# Designing a minibinder against the UPF0301 protein CK539_03695

Target, the UPF0301 protein CK539_03695 from Bacteroidota: MFAKNKLKPLPGRLLVAEPYLHDSHFKRAVVLLVEHNEKGSVGFILNKPLEFNVADAINNFPAFDSKACYGGPVHGDQLYFVHTLGTKIKDSIPIGNGLFWLGNFEEVKLLILANLIDSSQIIFFVGYAGWEVGQLEKEILEKSWFVSNSDHALIFKTDSSAMWTETVKKMGKSFAQMVNFPKDPSMN

Starting binder, 64 residues: MLIIFFNFEVIKALVEAQYGFDDEDRKKESAIIIQMLKDRGQEKELAFFKKQLKKSDKKRAKEQ

Co-folded model of the target and the binder:
Amino acid sequence: MFAKNKLKPLPGRLLVAEPYLHDSHFKRAVVLLVEHNEKGSVGFILNKPLEFNVADAINNFPAFDSKACYGGPVHGDQLYFVHTLGTKIKDSIPIGNGLFWLGNFEEVKLLILANLIDSSQIIFFVGYAGWEVGQLEKEILEKSWFVSNSDHALIFKTDSSAMWTETVKKMGKSFAQMVNFPKDPSMN
Amino acid sequence: MLIIFFNFEVIKALVEAQYGFDDEDRKKESAIIIQMLKDRGQEKELAFFKKQLKKSDKKRAKEQ
């Protein structure tokens, strides 16, 4: 029996997959929600790294040691980004807790060239996870996802392999019991 | 809008990311990538993608 979840989905909050979620895109995923409104919801998977450097996949991208993450299955040829740079990046969209997404990419390039940002302040995503209007709320009611507040150290400084476990531990004792669940339910 | 160029490293990474997906999701994701490579005229990358998928399928079959 899983713990009750009290938080509503909002931009800047995390969606934490229940231990045995069937959708293979989202097995033990931690998703950062960046949009939740009358058009639906948008998020990025935080804990599914891709083994290529973003600088090698985008034309005219300055040298920058940052691997992309698999953000989700929608628009898998497009790159998105989340950052803590705030108003340094024109047209950035705030999502709370000092987090922003998107913004003027030419300004990102200039900051990289000037050595004014590092990979701990920005994450790049290939594709995104999307929910139609009402769909995310239904999945939360069905306990497919639990909602948690975000934490900069969790997002930017936690290994992908530990992120689900660390997030669950931070959600409280009733949730922390899930860390003892086997990854494969057939392995009792 | 930032468009990713599907070079060989990106293709290899995308195939590796799909390794754990079920067969239905892998087919759907692969079909989308195949169509994108065709639309862009990236014939060498398309051939490489199909080769990487076959290697991945063979490895998955051994682990079943």
């Amino acid at each position: 029996m899983f713990a009750k979840n009290k938080l509503k989905p909002l931009p800047g909050r995390l969606l934490v997959a229940e231990p045995y979620l069937h959708d293979s895109h989202f097995k033990r995923a931690v998703v950062l929600l960046v949009e939740h409104n009358e058009k639906g919801s948008v998020g990025f998977i935080l804990n599914k790294p891709l083994e290529f450097n973003v600088a090698d996949a985008i034309n005219n991208f300055p040298a920058f040691d940052s691997k992309a993450c698999y953000g989700g299955p929608v628009h898998g040829d497009q790159l998105y980004f989340v950052h803590t740079l705030g108003t340094k990046i024109k047209d950035s969209i705030p999502i709370g807790n000092g987090l922003f997404w998107l913004g003027n990419f030419e300004e990102v390039k200039l900051l990289i060239l000037a050595n004014l940002i590092d990979s701990s302040q920005i994450i790049f995503f290939v594709g995104y996870a999307g929910w139609e209007v009402g769909q995310l709320e239904k999945e939360i009611l069905e306990k497919s996802w639990f909602v948690s507040n975000s934490d900069h150290a969790l997002i930017f400084k936690t290994d992908s392999s530990a992120m689900w476990t660390e997030t669950v531990k931070k959600m409280g004792k009733s949730f922390a019991q899930m860390v003892n669940f086997p990854k494969d339910p057939s392995m009792n | 809008m930032l468009i990713i160029f599907f070079n060989f490293e990106v293709i290899k990474a995308l195939v590796e990311a799909q390794y754990g997906f079920d067969d239905e999701d892998r087919k759907k994701e692969s079909a989308i990538i195949i169509q994108m490579l065709k639309d862009r005229g990236q014939e060498k990358e398309l051939a490489f993608f199909k080769k990487q998928l076959k290697k991945s399928d063979k490895k998955r079959a051994k682990e079943q």

The binder's N-terminal segment made backbone hydrogen bonds to target D77, L79 and A57. Its first helix lay against target E51 and F52, while the following loop and second helix met target S24, H25 and D77. All structures and binding effects here were computed, and only experiments could confirm them.

Each design changed the best binder so far, called the reference, and was compared with it.

## Helix 2 and the target's D23–H25 loop

The first design, D25→Q, ranked far worse than the start. Binder D25, in helix 2, had hydrogen-bonded to target S24 and rested against H25, close to the like-charged D23. Glutamine removed that charge, but the complex could no longer be modelled reliably, perhaps because the longer side chain did not fit.

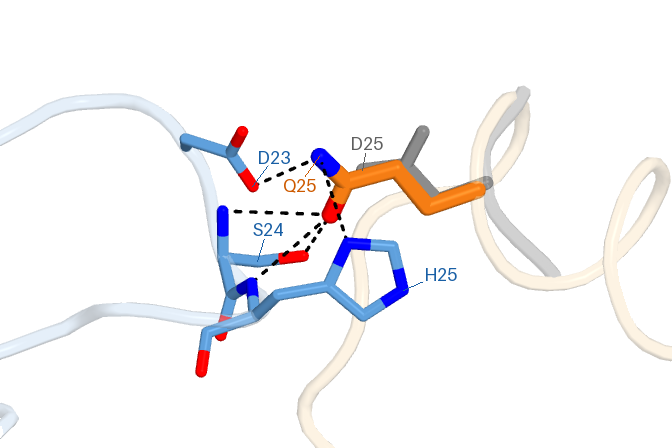
D25→Q near target D23, S24 and H25, with the old side chain gray, the new one orange and target residues blue. These views use one predicted model apiece and draw its polar contacts as dashes; a bond that most other predictions lack is treated as absent in the text.

With D25→Y, predicted binding was also much weaker. An aromatic ring replaced the short partner of target S24, and the binder's placement became uncertain, again suggesting limited room.

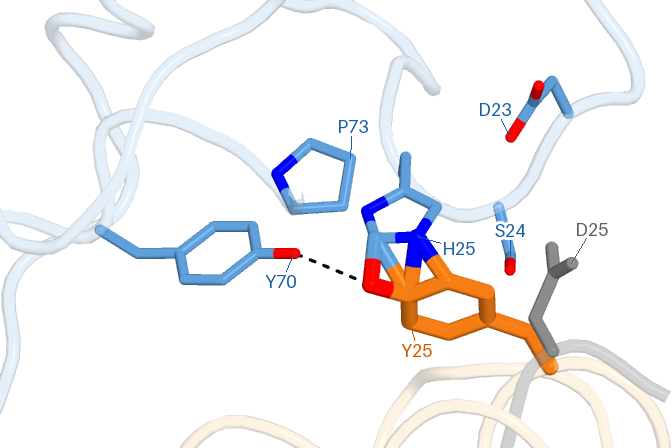
D25→Y with target D23, S24, H25, Y70 and P73.

D25→Y/E29→M was predicted to bind far worse, with no dependable binding mode. Methionine could not reproduce the hydrogen bond from binder E29 to target H25, but the tyrosine had been enough for such a loss, so methionine's own effect stayed unknown.

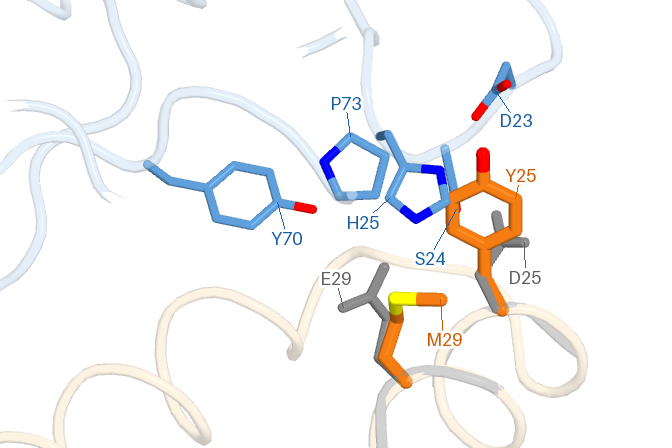
D25→Y/E29→M laid onto the reference pose, with target D23, S24, H25, Y70 and P73.

N7→G/E29→F ranked far worse too, and gave no trustworthy complex. It removed the side chains that bonded to the backbone of target D56 (binder N7) and to target H25 (binder E29). Either loss, or glycine's flexibility, could have been responsible.

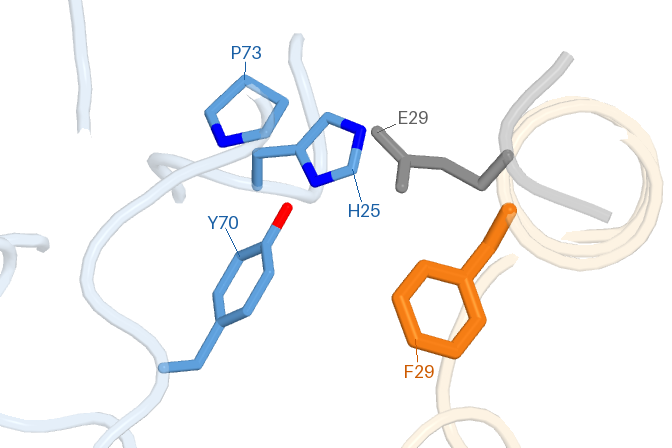
E29→F with target H25, Y70 and P73.

## The N-terminal segment and the target's L79 strand

L2→I made predicted binding stronger, and this design became the reference. Binder L2 had lain against target L79 and F105, with a backbone hydrogen bond to L79. Isoleucine kept these and also reached target F81, although binder I4 lost touch with target Q78. Its branched shape probably suited this hydrophobic patch, and isoleucine generally favors an extended backbone.

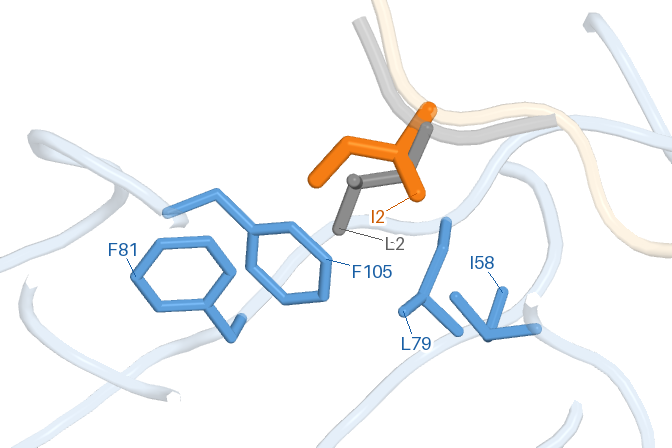
L2→I among target I58, L79, F81 and F105.

I2→E/R40→E was predicted to bind much worse. E2 kept the backbone bond but gave up side-chain contact with target L79 and F81, and brought a negative charge near target E106. In helix 2, E40 lost the arginine's salt bridge to target D77. Both changes plausibly hurt, and new contacts elsewhere did not compensate.

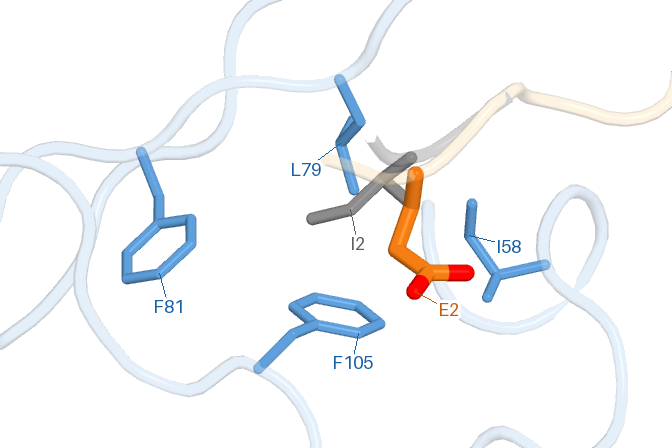
I2→E among target I58, L79, F81 and F105.

## The binder residues facing S24 and H25

D25→A left predicted binding essentially unchanged and was not kept. Alanine only grazed target S24 and H25, losing both the hydrogen bond and the unfavorable charge near target D23. Binder L14, F21 and D22 gained contacts with target L50, Y70 and S24, respectively. The bond thus seemed dispensable, and bulk the likelier problem with glutamine and tyrosine.

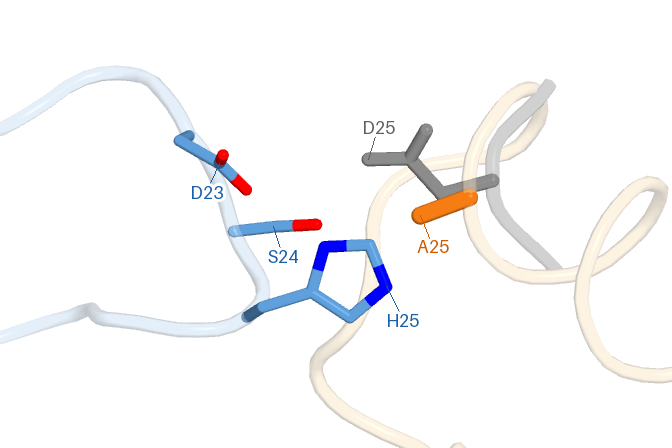
D25→A near target D23, S24 and H25.

For E16→P/F21→Y, predicted binding was far weaker, and the binder found no reliable position. Binder E16 had only brushed target E51, whereas F21 had rested on target S24 and H25. Proline may have disrupted helix 1, or the added hydroxyl may have fitted poorly.

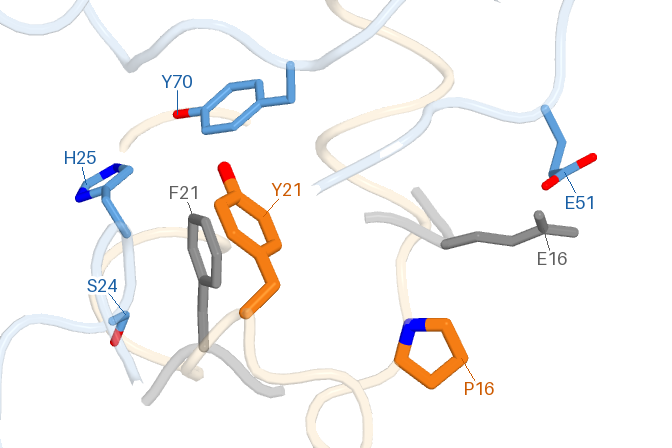
E16→P/F21→Y laid onto the reference pose, with target S24, H25, E51 and Y70.

## Helix 1 and the surface around F52

E9→L/E16→D ranked far worse. Both glutamates, in helix 1, had lightly touched target E51, and E9 also F52. The binder now adopted a different pose, in which neither replacement held a consistent contact. The loss of such marginal contacts did not explain the shift.

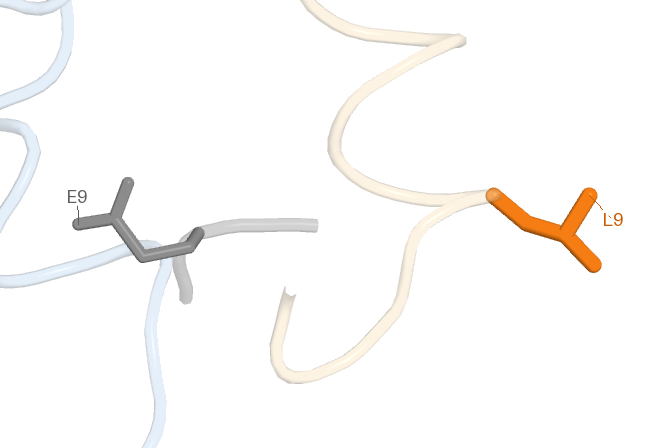
E9→L, with the reference binder laid onto the new pose and no target residue close enough to draw.

I4→L/E9→N ranked about level with the reference and was set aside. Leucine kept the backbone bond to target D77 and the contacts with L79 and V126, while trading target I58 for F52. N9 just skimmed F52. Elsewhere, the binder gained contacts with target K48, L50 and A57, and its D25 fitted less closely against target S24, with no net benefit.

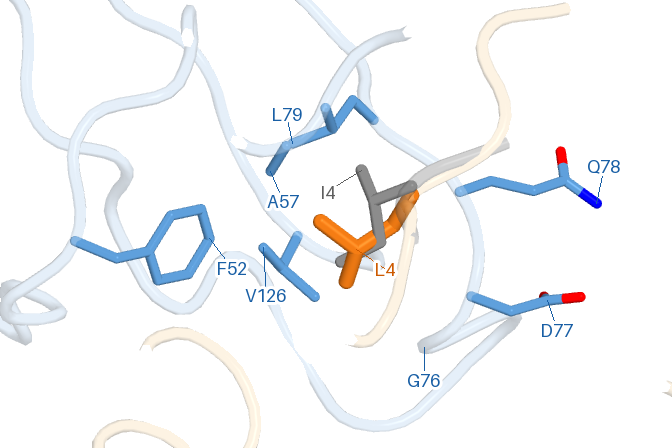
I4→L with target F52, A57, G76, D77, Q78, L79 and V126.

I4→V/E9→K was predicted to bind better and became the reference. Valine kept the backbone bond and the contacts with target I58, D77 and L79, exchanging V126 for Q78. Lysine formed a salt bridge with target D56, which glutamate could not do. Matching this acidic surface was a plausible source of the gain, but neither change was tested alone.

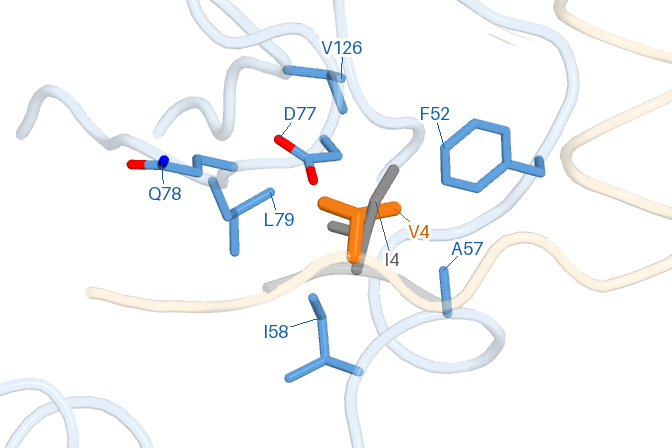
I4→V with target F52, A57, I58, D77, Q78, L79 and V126.

## Helix 2 beside P73 and D77

I32→K/M36→I ranked better and was carried forward as the reference. Binder I32 had made no lasting target contact, whereas the long, polar lysine hydrogen-bonded to the backbone of target P73. I36 lay against target D77, as methionine had. The new bond may have helped, though the two changes could not be separated.

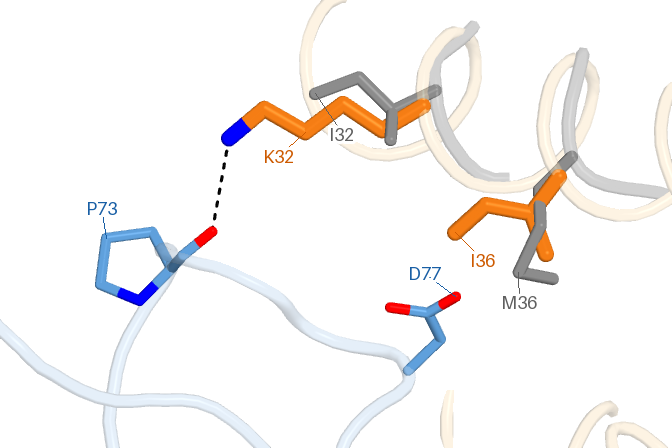
I32→K/M36→I with target P73 and D77.

## The helices near L50, F52 and S24

E16→Q/A17→F made predicted binding much weaker. Binder E16 and A17 had sat at the edge of contact with target E51 and L50, respectively, and the new design could not be placed with confidence. Glutamine was similar in size to glutamate, whereas phenylalanine added considerable bulk.

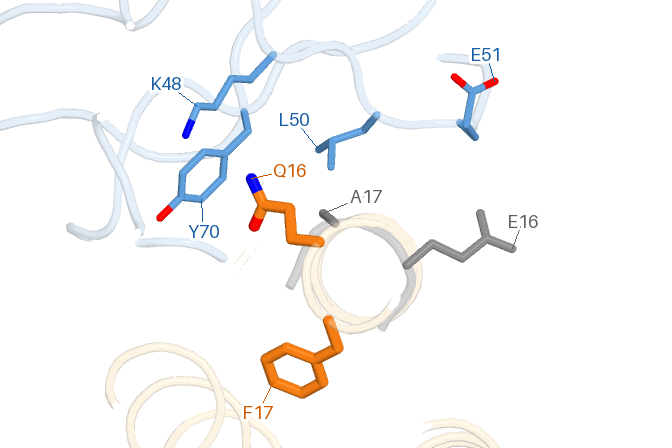
E16→Q/A17→F laid onto the reference pose, with target K48, L50, E51 and Y70.

V10→T/I33→Y ranked far worse, leaving the complex poorly defined. Threonine put a hydroxyl where binder V10 had made a nonpolar contact with target F52. Binder I33, in helix 2, had no regular target partner, so tyrosine might instead have disturbed the binder's own fold.

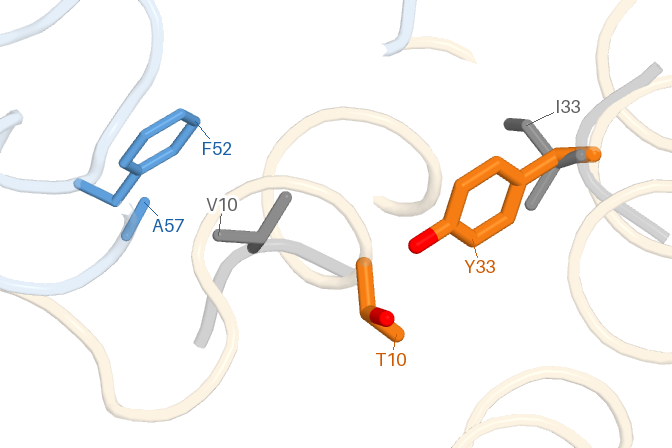
V10→T/I33→Y laid onto the reference pose, with target F52 and A57.

D25→N/I33→Y was likewise predicted to bind far worse, without a credible pose. Asparagine was about the size of aspartate and could in principle still bond to target S24. Suspicion fell on the tyrosine shared with the previous design, although it was never isolated.

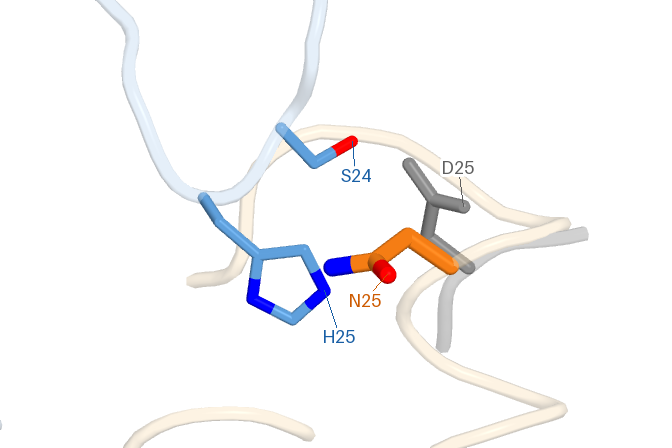
D25→N laid onto the reference pose, with target S24 and H25.

With A17→F alone, predicted binding was far weaker and the pose again uncertain. This change was therefore sufficient for a loss like that of E16→Q/A17→F. Alanine's faint contact with target L50 apparently did not mean there was room for a ring.

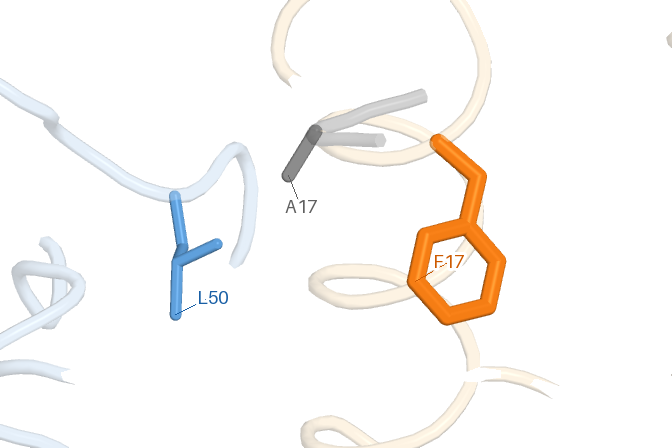
A17→F laid onto the reference pose, with target L50.

## The N-terminal segment beside A57

F5→N was predicted to bind about as well as the reference and was not adopted. Asparagine preserved the backbone hydrogen bond to target A57, settled against that residue, and added bonds to its backbone and to target N59. These brought no clear gain, possibly because polar groups must give up bonds to water to form them.

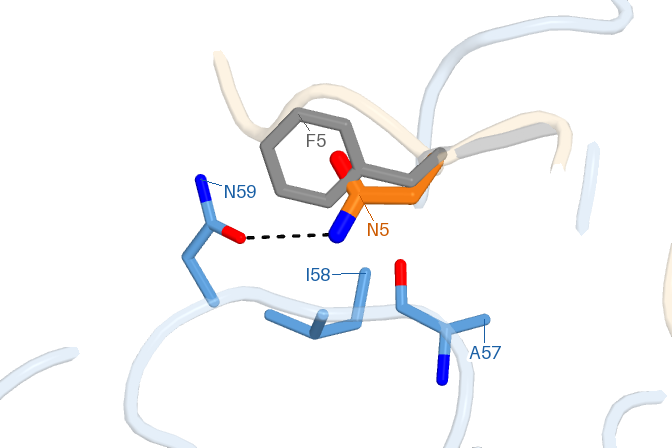
F5→N with target A57, I58 and N59.

## What the target wants from a binder

The best design carried L2→I/I4→V/E9→K/I32→K/M36→I. It ranked far better than the start, and its interface was predicted with confidence.

Final binder: MIIVFFNFKVIKALVEAQYGFDDEDRKKESAKIIQILKDRGQEKELAFFKKQLKKSDKKRAKEQ

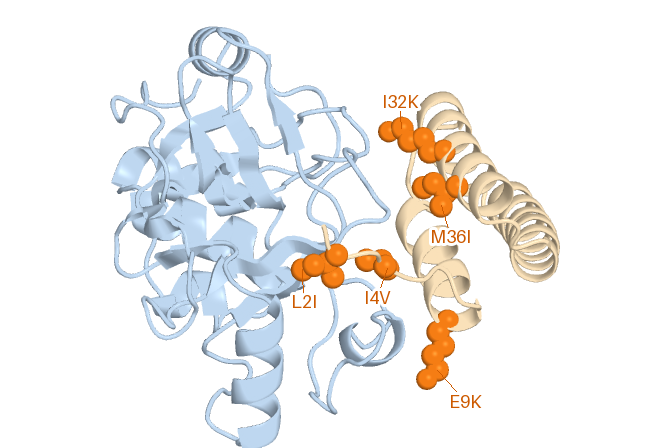
The final complex, with the target pale blue, the binder pale orange and side chains that differ from the start as orange spheres.

The predictions favored an N-terminal segment whose backbone bonded to target L79, D77 and A57 through binder positions 2, 4 and 5. Position 2 did best with isoleucine against target I58, L79, F81 and F105, the only improvement traced to a single change. Position 4 accommodated aliphatic side chains, and position 5 accepted phenylalanine or asparagine.

Around that segment, the favored design placed positive charges by target acids, K9 at D56 and R40 at D77, while its K32 reached the backbone of target P73. It held nonpolar V10 against target F52, I36 against D77 and F21 against S24 and H25. Binder N7 and E29 kept their hydrogen bonds to target D56 and H25. Support for these choices came only from paired changes.

The predictions argued most directly against bulk at binder positions 17 and 25, where alanine served at the first and aspartate or alanine at the second. Less certainly, they disfavored acids at 2 and 40, proline within helix 1 and tyrosine at 33.